The nanobody covered a mostly helical patch on tRNA (guanine-N(7)-)-methyltransferase, where small side chains and accessible backbone lay among charged residues. All effects on binding described here were estimated from computed structures, and neither the effects nor the structures were checked by experiment.

Target sequence: MTDTQKSPFDPNPPRRNFYGRRQGKTLRRSQKGYLSEDLGELRPKGISIEENPERRAIDPVSIFGDDRPIWLEVGFGGGEHMVHMAATYPEIGILGCEPFINGVAMLLGKIRAAGVSNVSVYPGDARDVMDVMPDNSISRAFLMYPDPWPKARHHRRRFVTPEHLLPLARVMRPGAEFRVATDIPDYVRQTLEEVPLAGFDLVREGPEPWEDWISTRYEQKALREGRAPHYVTFRRQG

Starting nanobody: DVQLQESGGGLVQAGGSLRLSCAASGSLSSMFIVGWWRQAPGKEREFVARILSSGSTYLADSVKGRFTISIDSAENTLALQMNRLKPEDTAVYYCFAIDDNVYWGQGTQVTVSS

Folding the sequences together gives this model.
């Protein structure tokens, strides 16, 4: 088989390129096992373009088997925050998106150890999820330490752009919170400028985290290096 | 790298009590989640209990009302108090801890005779 063969269903239009890291270090044997065995039970059906080429809306009840509130975490990384939310709020369904496969494997290991069952894991771009979720189906969203893209020519790759924020606003119910954490000052600037334009009200911002926050490894490193975390709460307009 | 070591297992008659401890080489108060699993011979592993850094606890239905999980911050130990023990509680008990990584203990045997 040749190494390149065009597909008529290529999921990579210019606006849909994912620029972030998809795989890092070689996975441990246990991590490969989690991906092959655990992910299938936790993966929501009908999200990917391959599974749902017509991008038909899914029924949110199908994700957790009932009508519980669903919270979305965009770019869960290694899964520290996602597992913490799941364990803290057993009555909530936590739906996470992460295209970096090493992060997915790390999260699966944490899910297996913590014994949480209120999680759904999409190993891909959050826009795939937002495309097929109905209007007003998400009760809270998180964007925790997103990829910073510090060069000006790359700012269009950031999540806090109309391409991502407009679909996010559509799927979030009126009054739902959107929480953003970042240690990058220019990311804070762009967040404060762009999110309100996409149908959100700024509720608060500053150096104090939420009561249910955990200080992740990334955050501890930022603090040691003299970077100040900034925490922003928005509310989807009504 | 955090290392976990369980202790307190042993043989006990049905209706009795045991207290398991899990000692950690790193601070348990810095972990997001700590807890216990168990595995009986020939059976799949079974979740027992977890405790969050907030102090919130969650116990499996099979042990709720009989077992209590706690952290002793001064001694840096995780405890599982097991009361009204039944033969079906017989298993190897493993502690776990979660921060950026996942850590497991080596296990301690609990045997409940009828």
């Amino acid at each position: 088989m040749t190494d390149t063969q065009k597909s008529p269903f290529d999921p990579n239009p210019p606006r849909r390129n994912f620029y972030g890291r998809r795989q890092g270090k070689t996975l441990r044997r246990s991590q490969k096992g989690y991906l092959s065995e655990d992910l299938g039970e936790l993966r929501p059906k009908g999200i990917s373009i391959e599974e749902n080429p017509e991008r038909r809306a899914i029924d949110p009840v199908s994700i957790f088997g009932d009508d519980r509130p669903i919270w979305l975490e965009v770019g869960f990384g290694g899964g520290e925050h996602m597992v913490h939310m799941a364990a803290t709020y057993p009555e909530i369904g936590i739906l996470g998106c992460e295209p970096f496969i090493n992060g997915v494997a790390m999260l699966l290991g944490k899910i297996r150890a913590a014994g949480v069952s209120n999680v759904s894991v999409y190993p891909g771009d959050a826009r795939d999820v937002m495309d097929v979720m109905p209007d007003n189906s998400i009760s809270r969203a998180f964007l925790m330490y997103p990829d910073p893209w510090p060069k000006a020519r790359h700012h269009r790759r950031r999540f806090v752009t109309p391409e991502h924020l407009l679909p996010l606003a559509r799927v979030m119910r009126p009054g739902a919170e959107f929480r953003v954490a970042t240690d990058i000052p220019d990311y804070v600037r762009q967040t404060l400028e762009e999110v309100p334009l996409a149908g959100f009200d700024l509720v608060r911002e500053g150096p104090e985290p939420w009561e249910d926050w955990i200080s992740t490894r990334y955050e501890q490193k930022a603090l040691r290096e003299g970077r100040a975390p900034h925490y922003v709460t928005f509310r989807r307009q009504g | 790298d955090v290392q976990l070591q369980e202790s307190g297992g042993g043989l006990v008659q049905a209706g009795g009590s045991l207290r398991l401890s899990c000692a950690a080489s790193g601070s348990l108060s810095s972990m997001f989640i700590v807890g216990w699993w168990r595995q009986a011979p020939g059976k799949e592993r079974e979740f027992v209990a977890r405790i969050l850094s907030s102090g919130s606890t969650y116990l499996a239905d099979s042990v709720k009302g009989r077992f209590t999980i706690s952290i002793d911050s001064a001694e840096n130990t995780l405890a599982l108090q097991m009361n009204r023990l039944k033969p079906e509680d017989t298993a190897v008990y493993y502690c776990f801890a979660i921060d950026d990584n996942v850590y497991w203990g080596q296990g301690t045997q609990v045997t409940v005779s009828s």

Residues were numbered sequentially along each chain, without an antibody numbering scheme. The target's stretch from Lys110 to Gly115 met the nanobody's CDR3, its CDR2 residue Arg50, and its framework residues Trp37, Arg45, Phe47 and Trp104. Target Glu80, Ala87, Thr88, Ile214 and Arg217 completed the patch. Each candidate was built from the best design so far, called the baseline, and compared with it.

The first candidate changed Arg50 to Thr in CDR2 and Phe96 to Tyr in CDR3. Arg50 had hydrogen-bonded to the backbone of target Ala114 and Gly115, while Phe96 had rested against target Ala113 and Ala114. The pair ranked far worse, and the nanobody could not be placed reliably. Threonine may have been too short, or the tyrosine hydroxyl poorly accommodated, but their effects could not be separated.

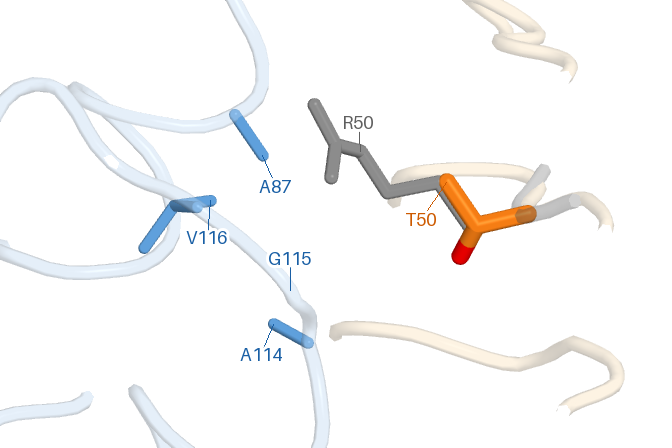
Arg50 to Thr, overlaid on the baseline pose, with the old side chain gray, the new one orange, and target Ala87, Ala114, Gly115 and Val116 blue. The close-ups each come from a single predicted structure, whose polar contacts are dashed; the description keeps to bonds found in a majority of the models.

Val102 to Ile enlarged a CDR3 side chain that touched target Lys110 and Ala113. This candidate ranked far worse. Isoleucine kept both contacts and reached target Gly109, but the nanobody's Arg45 lost its packing and backbone hydrogen bond with target Arg112. The extra bulk may have nudged the framework away.

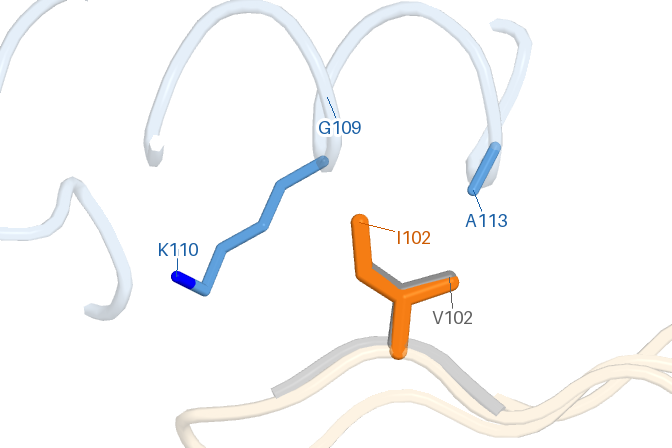
Val102 to Ile beside target Gly109, Lys110 and Ala113.

Phe96 to Leu replaced the CDR3 ring lying on target Ala113 and Ala114. The ranking was far worse, with no dependable binding arrangement. A broad, flat ring probably covered these small alanines better than a branched side chain could.

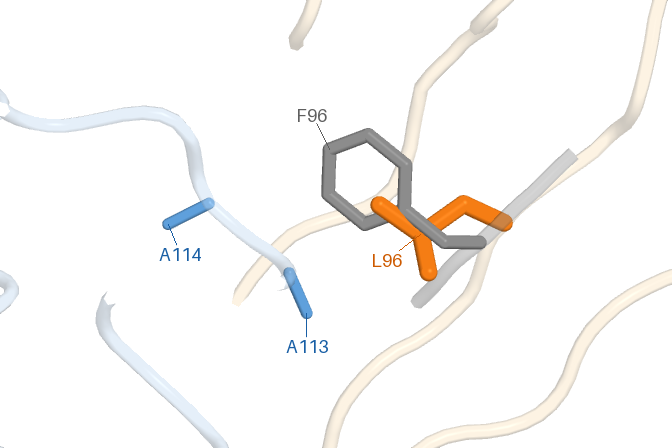
Phe96 to Leu beside target Ala113 and Ala114.

Ile98 to Leu moved a branch point in a CDR3 residue nestled against target Lys110, Ala113 and Ala114. It ranked far worse and left the nanobody's position uncertain. Since the two side chains are equal in size and similarly hydrophobic, shape was the likely cause.

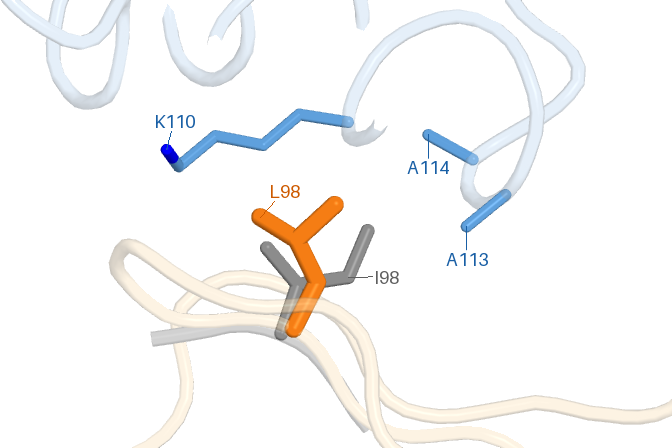
Ile98 to Leu, overlaid on the baseline pose, with target Lys110, Ala113 and Ala114.

Val102 to Thr swapped a methyl for a hydroxyl where CDR3 met target Lys110 and Ala113. The candidate ranked far worse, and no trustworthy complex emerged. Threonine nearly matches valine in shape, so the cost may have come from burying a polar group. Together with the isoleucine result, this suggested a site sensitive to both size and polarity.

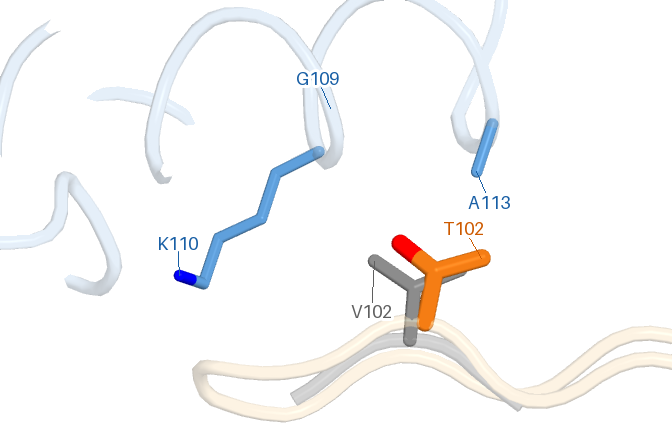
Val102 to Thr, overlaid on the baseline pose, with target Gly109, Lys110 and Ala113.

Asp99 to Lys reversed the charge of a CDR3 residue that only grazed target Glu80 and Lys110. It ranked about the same and was not kept. Lysine stayed just as peripheral. Elsewhere, nanobody Ile33 gained contact with target Val83, while nanobody Asp100 stopped packing against target Glu80 and Arg217, shifts that may have offset each other.

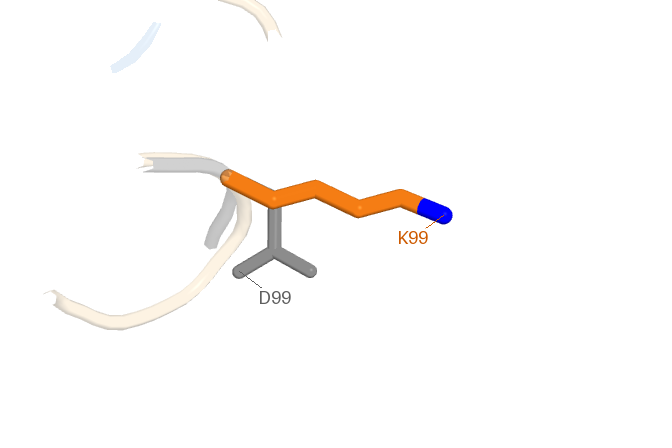
Asp99 to Lys, with no target residue near enough to be drawn.

The next candidate combined Arg50 to Glu with Asp100 to Phe. Arg50 had bonded to the target backbone at Ala114 and Gly115. Asp100, in CDR3, had lain against target Glu80, formed a salt bridge with target Arg217 and hydrogen-bonded through its own backbone to target Lys110. The combination ranked far worse and could not be positioned with confidence. Glutamate cannot donate arginine's hydrogen bonds and phenylalanine cannot form a salt bridge, so either mutation could have been responsible.

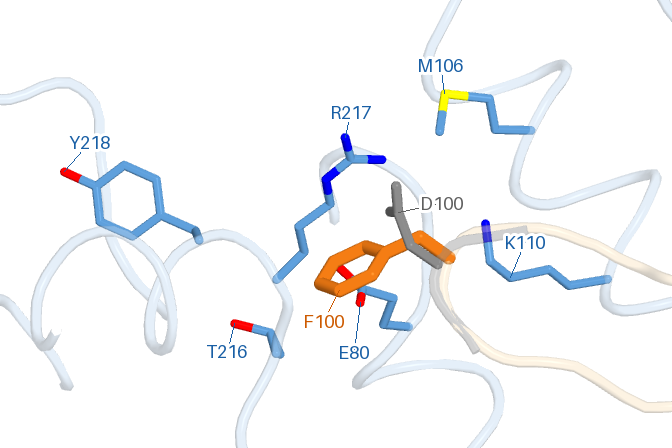
Asp100 to Phe, overlaid on the baseline pose, among target residues including Glu80, Lys110 and Arg217.

Ser53 to Arg put a long, positive side chain at a CDR2 position with no consistent target contact. This ranked better and became the baseline. Arginine found no steady partner either, so the contacts did not explain the gain.

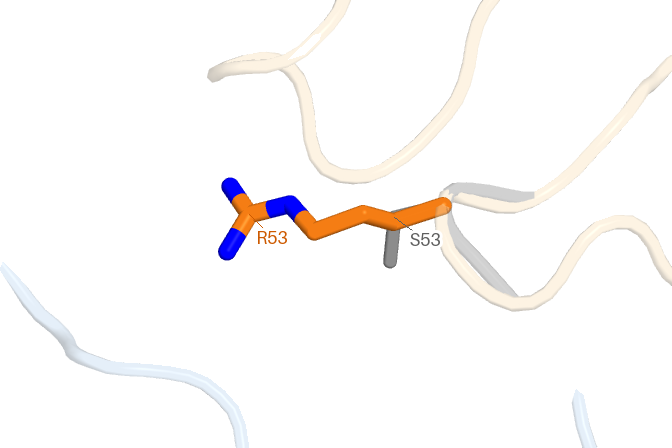
Ser53 to Arg, with no target residue within drawing range.

Phe32 to Leu in CDR1 was then paired with Ile98 to Leu. Phe32 had touched target Glu80 and Ile214, and Ile98 had touched target Lys110, Ala113 and Ala114. The result ranked worse. Leu32 retained both partners, but Leu98 held only target Ala114, although nanobody Asp100 gained a salt bridge with target Lys110. Poorer packing at position 98 was the likelier cause, given how that mutation had fared alone.

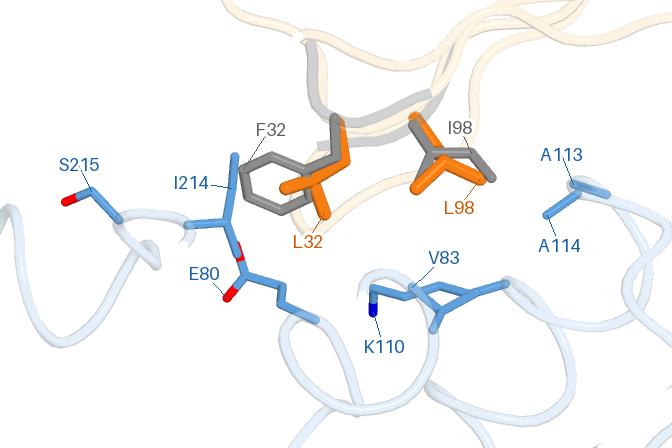
Phe32 to Leu and Ile98 to Leu near target Glu80, Lys110, Ala113, Ala114 and Ile214.

Asp99 to Asn removed the charge from the CDR3 residue that skirted target Glu80 and Lys110. It ranked better and was carried forward alongside Arg53. Asparagine made the same marginal contacts. Relief of repulsion from target Glu80 was possible, but lysine had also removed the negative charge without benefit, so the reason remained unclear.

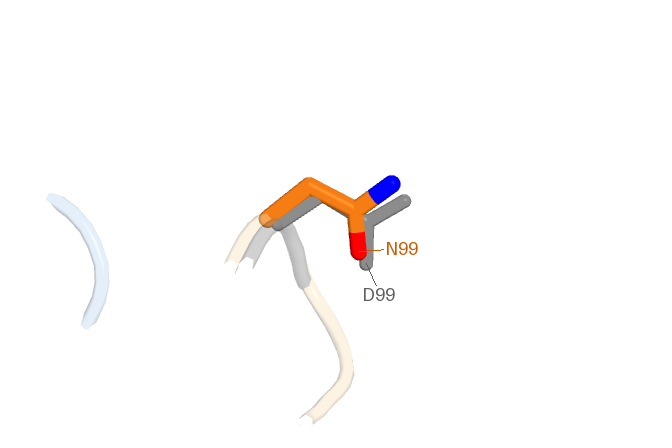
Asp99 to Asn, with no target residue close enough to show.

Another candidate joined Phe32 to Ile with Asp100 to Glu. In the baseline, Phe32 leaned on target Glu80 and Ile214, while Asp100 touched target Glu80 and Arg217 and bonded through its backbone to target Lys110. The pair ranked better, and both mutations entered the baseline. Ile32 kept the old contacts and added target His84, and nanobody Arg53 now reached target Ile214. Glu100 preserved the backbone bond and the contact with target Arg217, but sat near the like-charged target Glu80 without packing against it. A closer fit around CDR1 and CDR2 may have outweighed that repulsion, though neither mutation was tested alone.

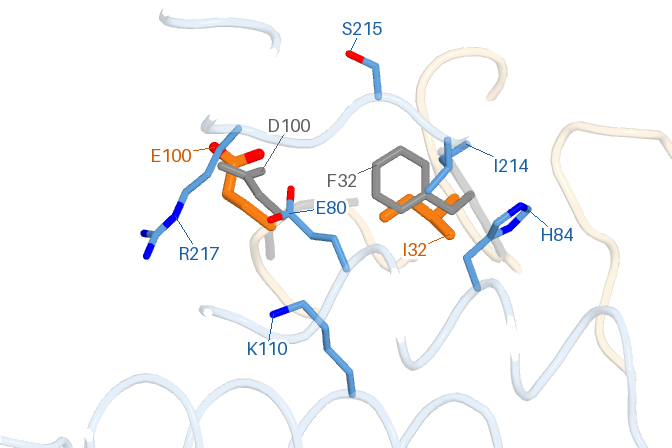
Phe32 to Ile and Asp100 to Glu near target Glu80, His84, Lys110, Ile214 and Arg217.

Ile98 to Asp introduced a charge where CDR3 pressed against target Lys110, Ala113 and Ala114. It ranked far worse, leaving no reliable placement. Despite the nearby lysine, the site probably needed a nonpolar side chain, since alanine methyl groups cannot compensate a carboxylate for the water it sheds.

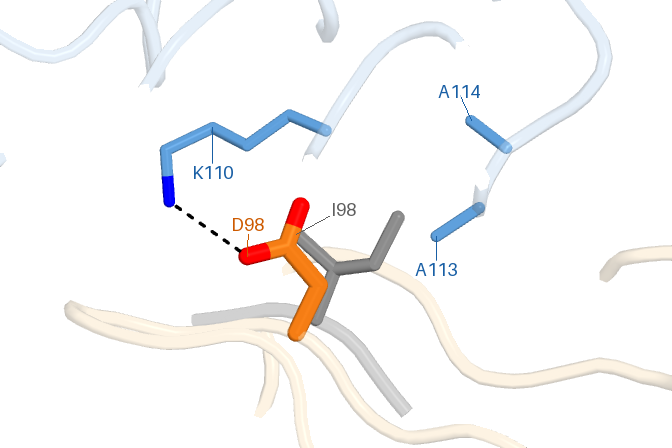
Ile98 to Asp beside target Lys110, Ala113 and Ala114.

In CDR2, Leu52 to Phe was combined with Arg53 to Ser. Leu52 had rested on target Ala87 and Thr88, and Arg53 on target Ile214. This candidate ranked far worse. Phe52 kept the same partners, while Ser53 had no steady contact. Nanobody Arg50 lost its bond to target Gly115, nanobody Ile33 left target Val83, and framework Trp37, Gln39 and Arg45 picked up target Phe9. Undoing the earlier gain at position 53 probably contributed, and the larger ring may also have displaced CDR2.

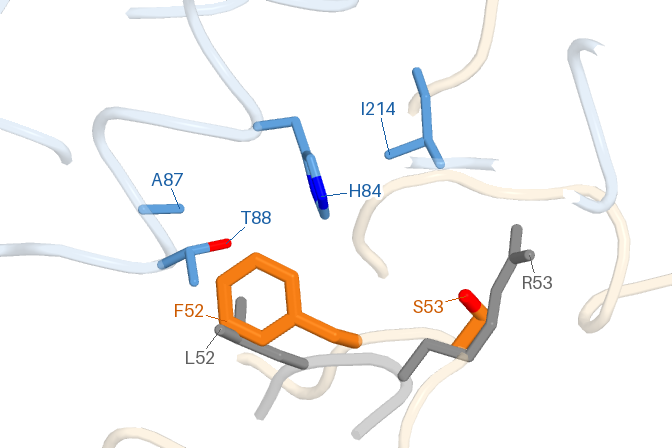
Leu52 to Phe and Arg53 to Ser with target His84, Ala87, Thr88 and Ile214.

In CDR3, Ile98 to Leu was combined with Asn99 to Ser. Ile98 had spanned target Lys110, Ala113 and Ala114, whereas Asn99 had only brushed target Glu80 and Lys110. The ranking was worse. Ser99 remained peripheral and Leu98 lost target Ala113, although nanobody Glu100 traded its closeness to target Glu80 for a salt bridge with target Arg217. Leucine's fit was again the likely problem, but a cost from serine could not be excluded.

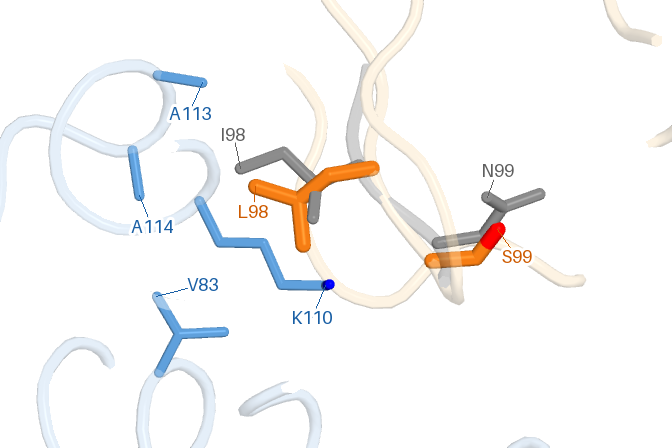
Ile98 to Leu and Asn99 to Ser with target Val83, Lys110, Ala113 and Ala114.

Arg50 to Ser shortened the CDR2 residue that lay against target Ala87 and bonded to the backbone of target Ala114 and Gly115. It ranked far worse. Serine made no lasting contact, nanobody Ile33 lost target Val83, and nanobody Arg45 lost its packing and hydrogen bond with target Arg112. A new bond from nanobody Tyr58 to the backbone of target Ala87 did not compensate. Arginine's reach and hydrogen-bond donors probably anchored the surrounding interface, consistent with the candidates carrying threonine or glutamate here.

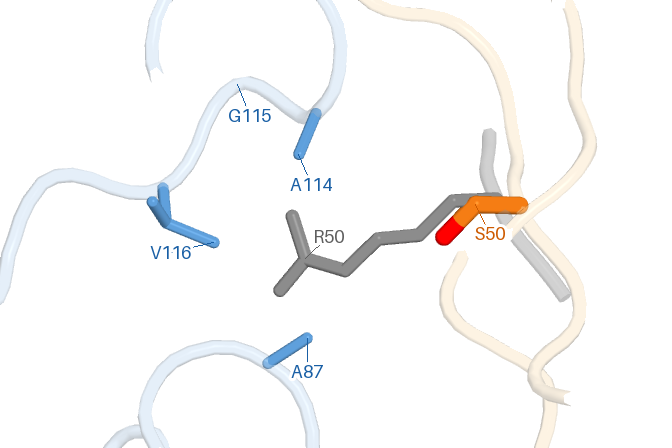
Arg50 to Ser beside target Ala87, Ala114, Gly115 and Val116.

The best design overall carried Phe32 to Ile, Ser53 to Arg, Asp99 to Asn and Asp100 to Glu. It ranked far better than the start, and its interface was predicted with confidence.

Final nanobody: DVQLQESGGGLVQAGGSLRLSCAASGSLSSMIIVGWWRQAPGKEREFVARILRSGSTYLADSVKGRFTISIDSAENTLALQMNRLKPEDTAVYYCFAINENVYWGQGTQVTVSS

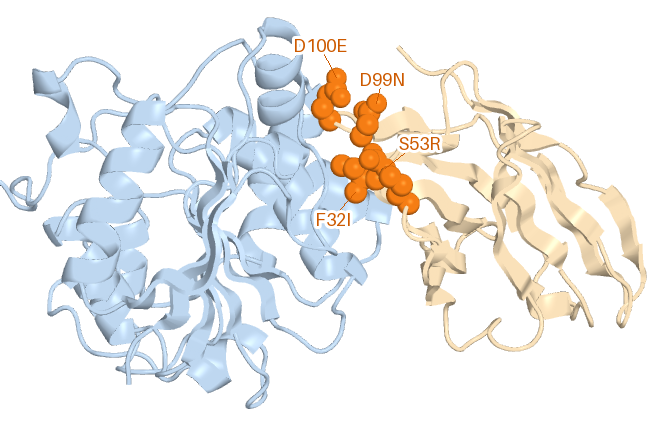
The whole final complex, with the target pale blue, the nanobody pale orange and the side chains that differ from the start as orange spheres.

The predictions favored a binder that fitted nonpolar side chains closely around target Ala113 and Ala114, with aromatic Phe96, β-branched Ile98 and small Val102, supported by framework Trp37, Phe47 and Trp104. They also favored hydrogen bonds to the target backbone from Arg112 to Gly115. The long side chain of nanobody Arg50 appeared essential for these, and nanobody Trp37 and Arg45, which were never mutated, supplied others.

The room for predicted improvement lay around that core, where the preferred nanobody had arginine at 53 beside an unchanged Leu52, neutral asparagine at 99, and isoleucine at 32 together with glutamate at 100. The predictions argued against shortening Arg50, removing the ring at 96, rebranching or charging 98, and making 102 larger or polar. Extra salt bridges at the edge did not rescue candidates that had lost packing in the core.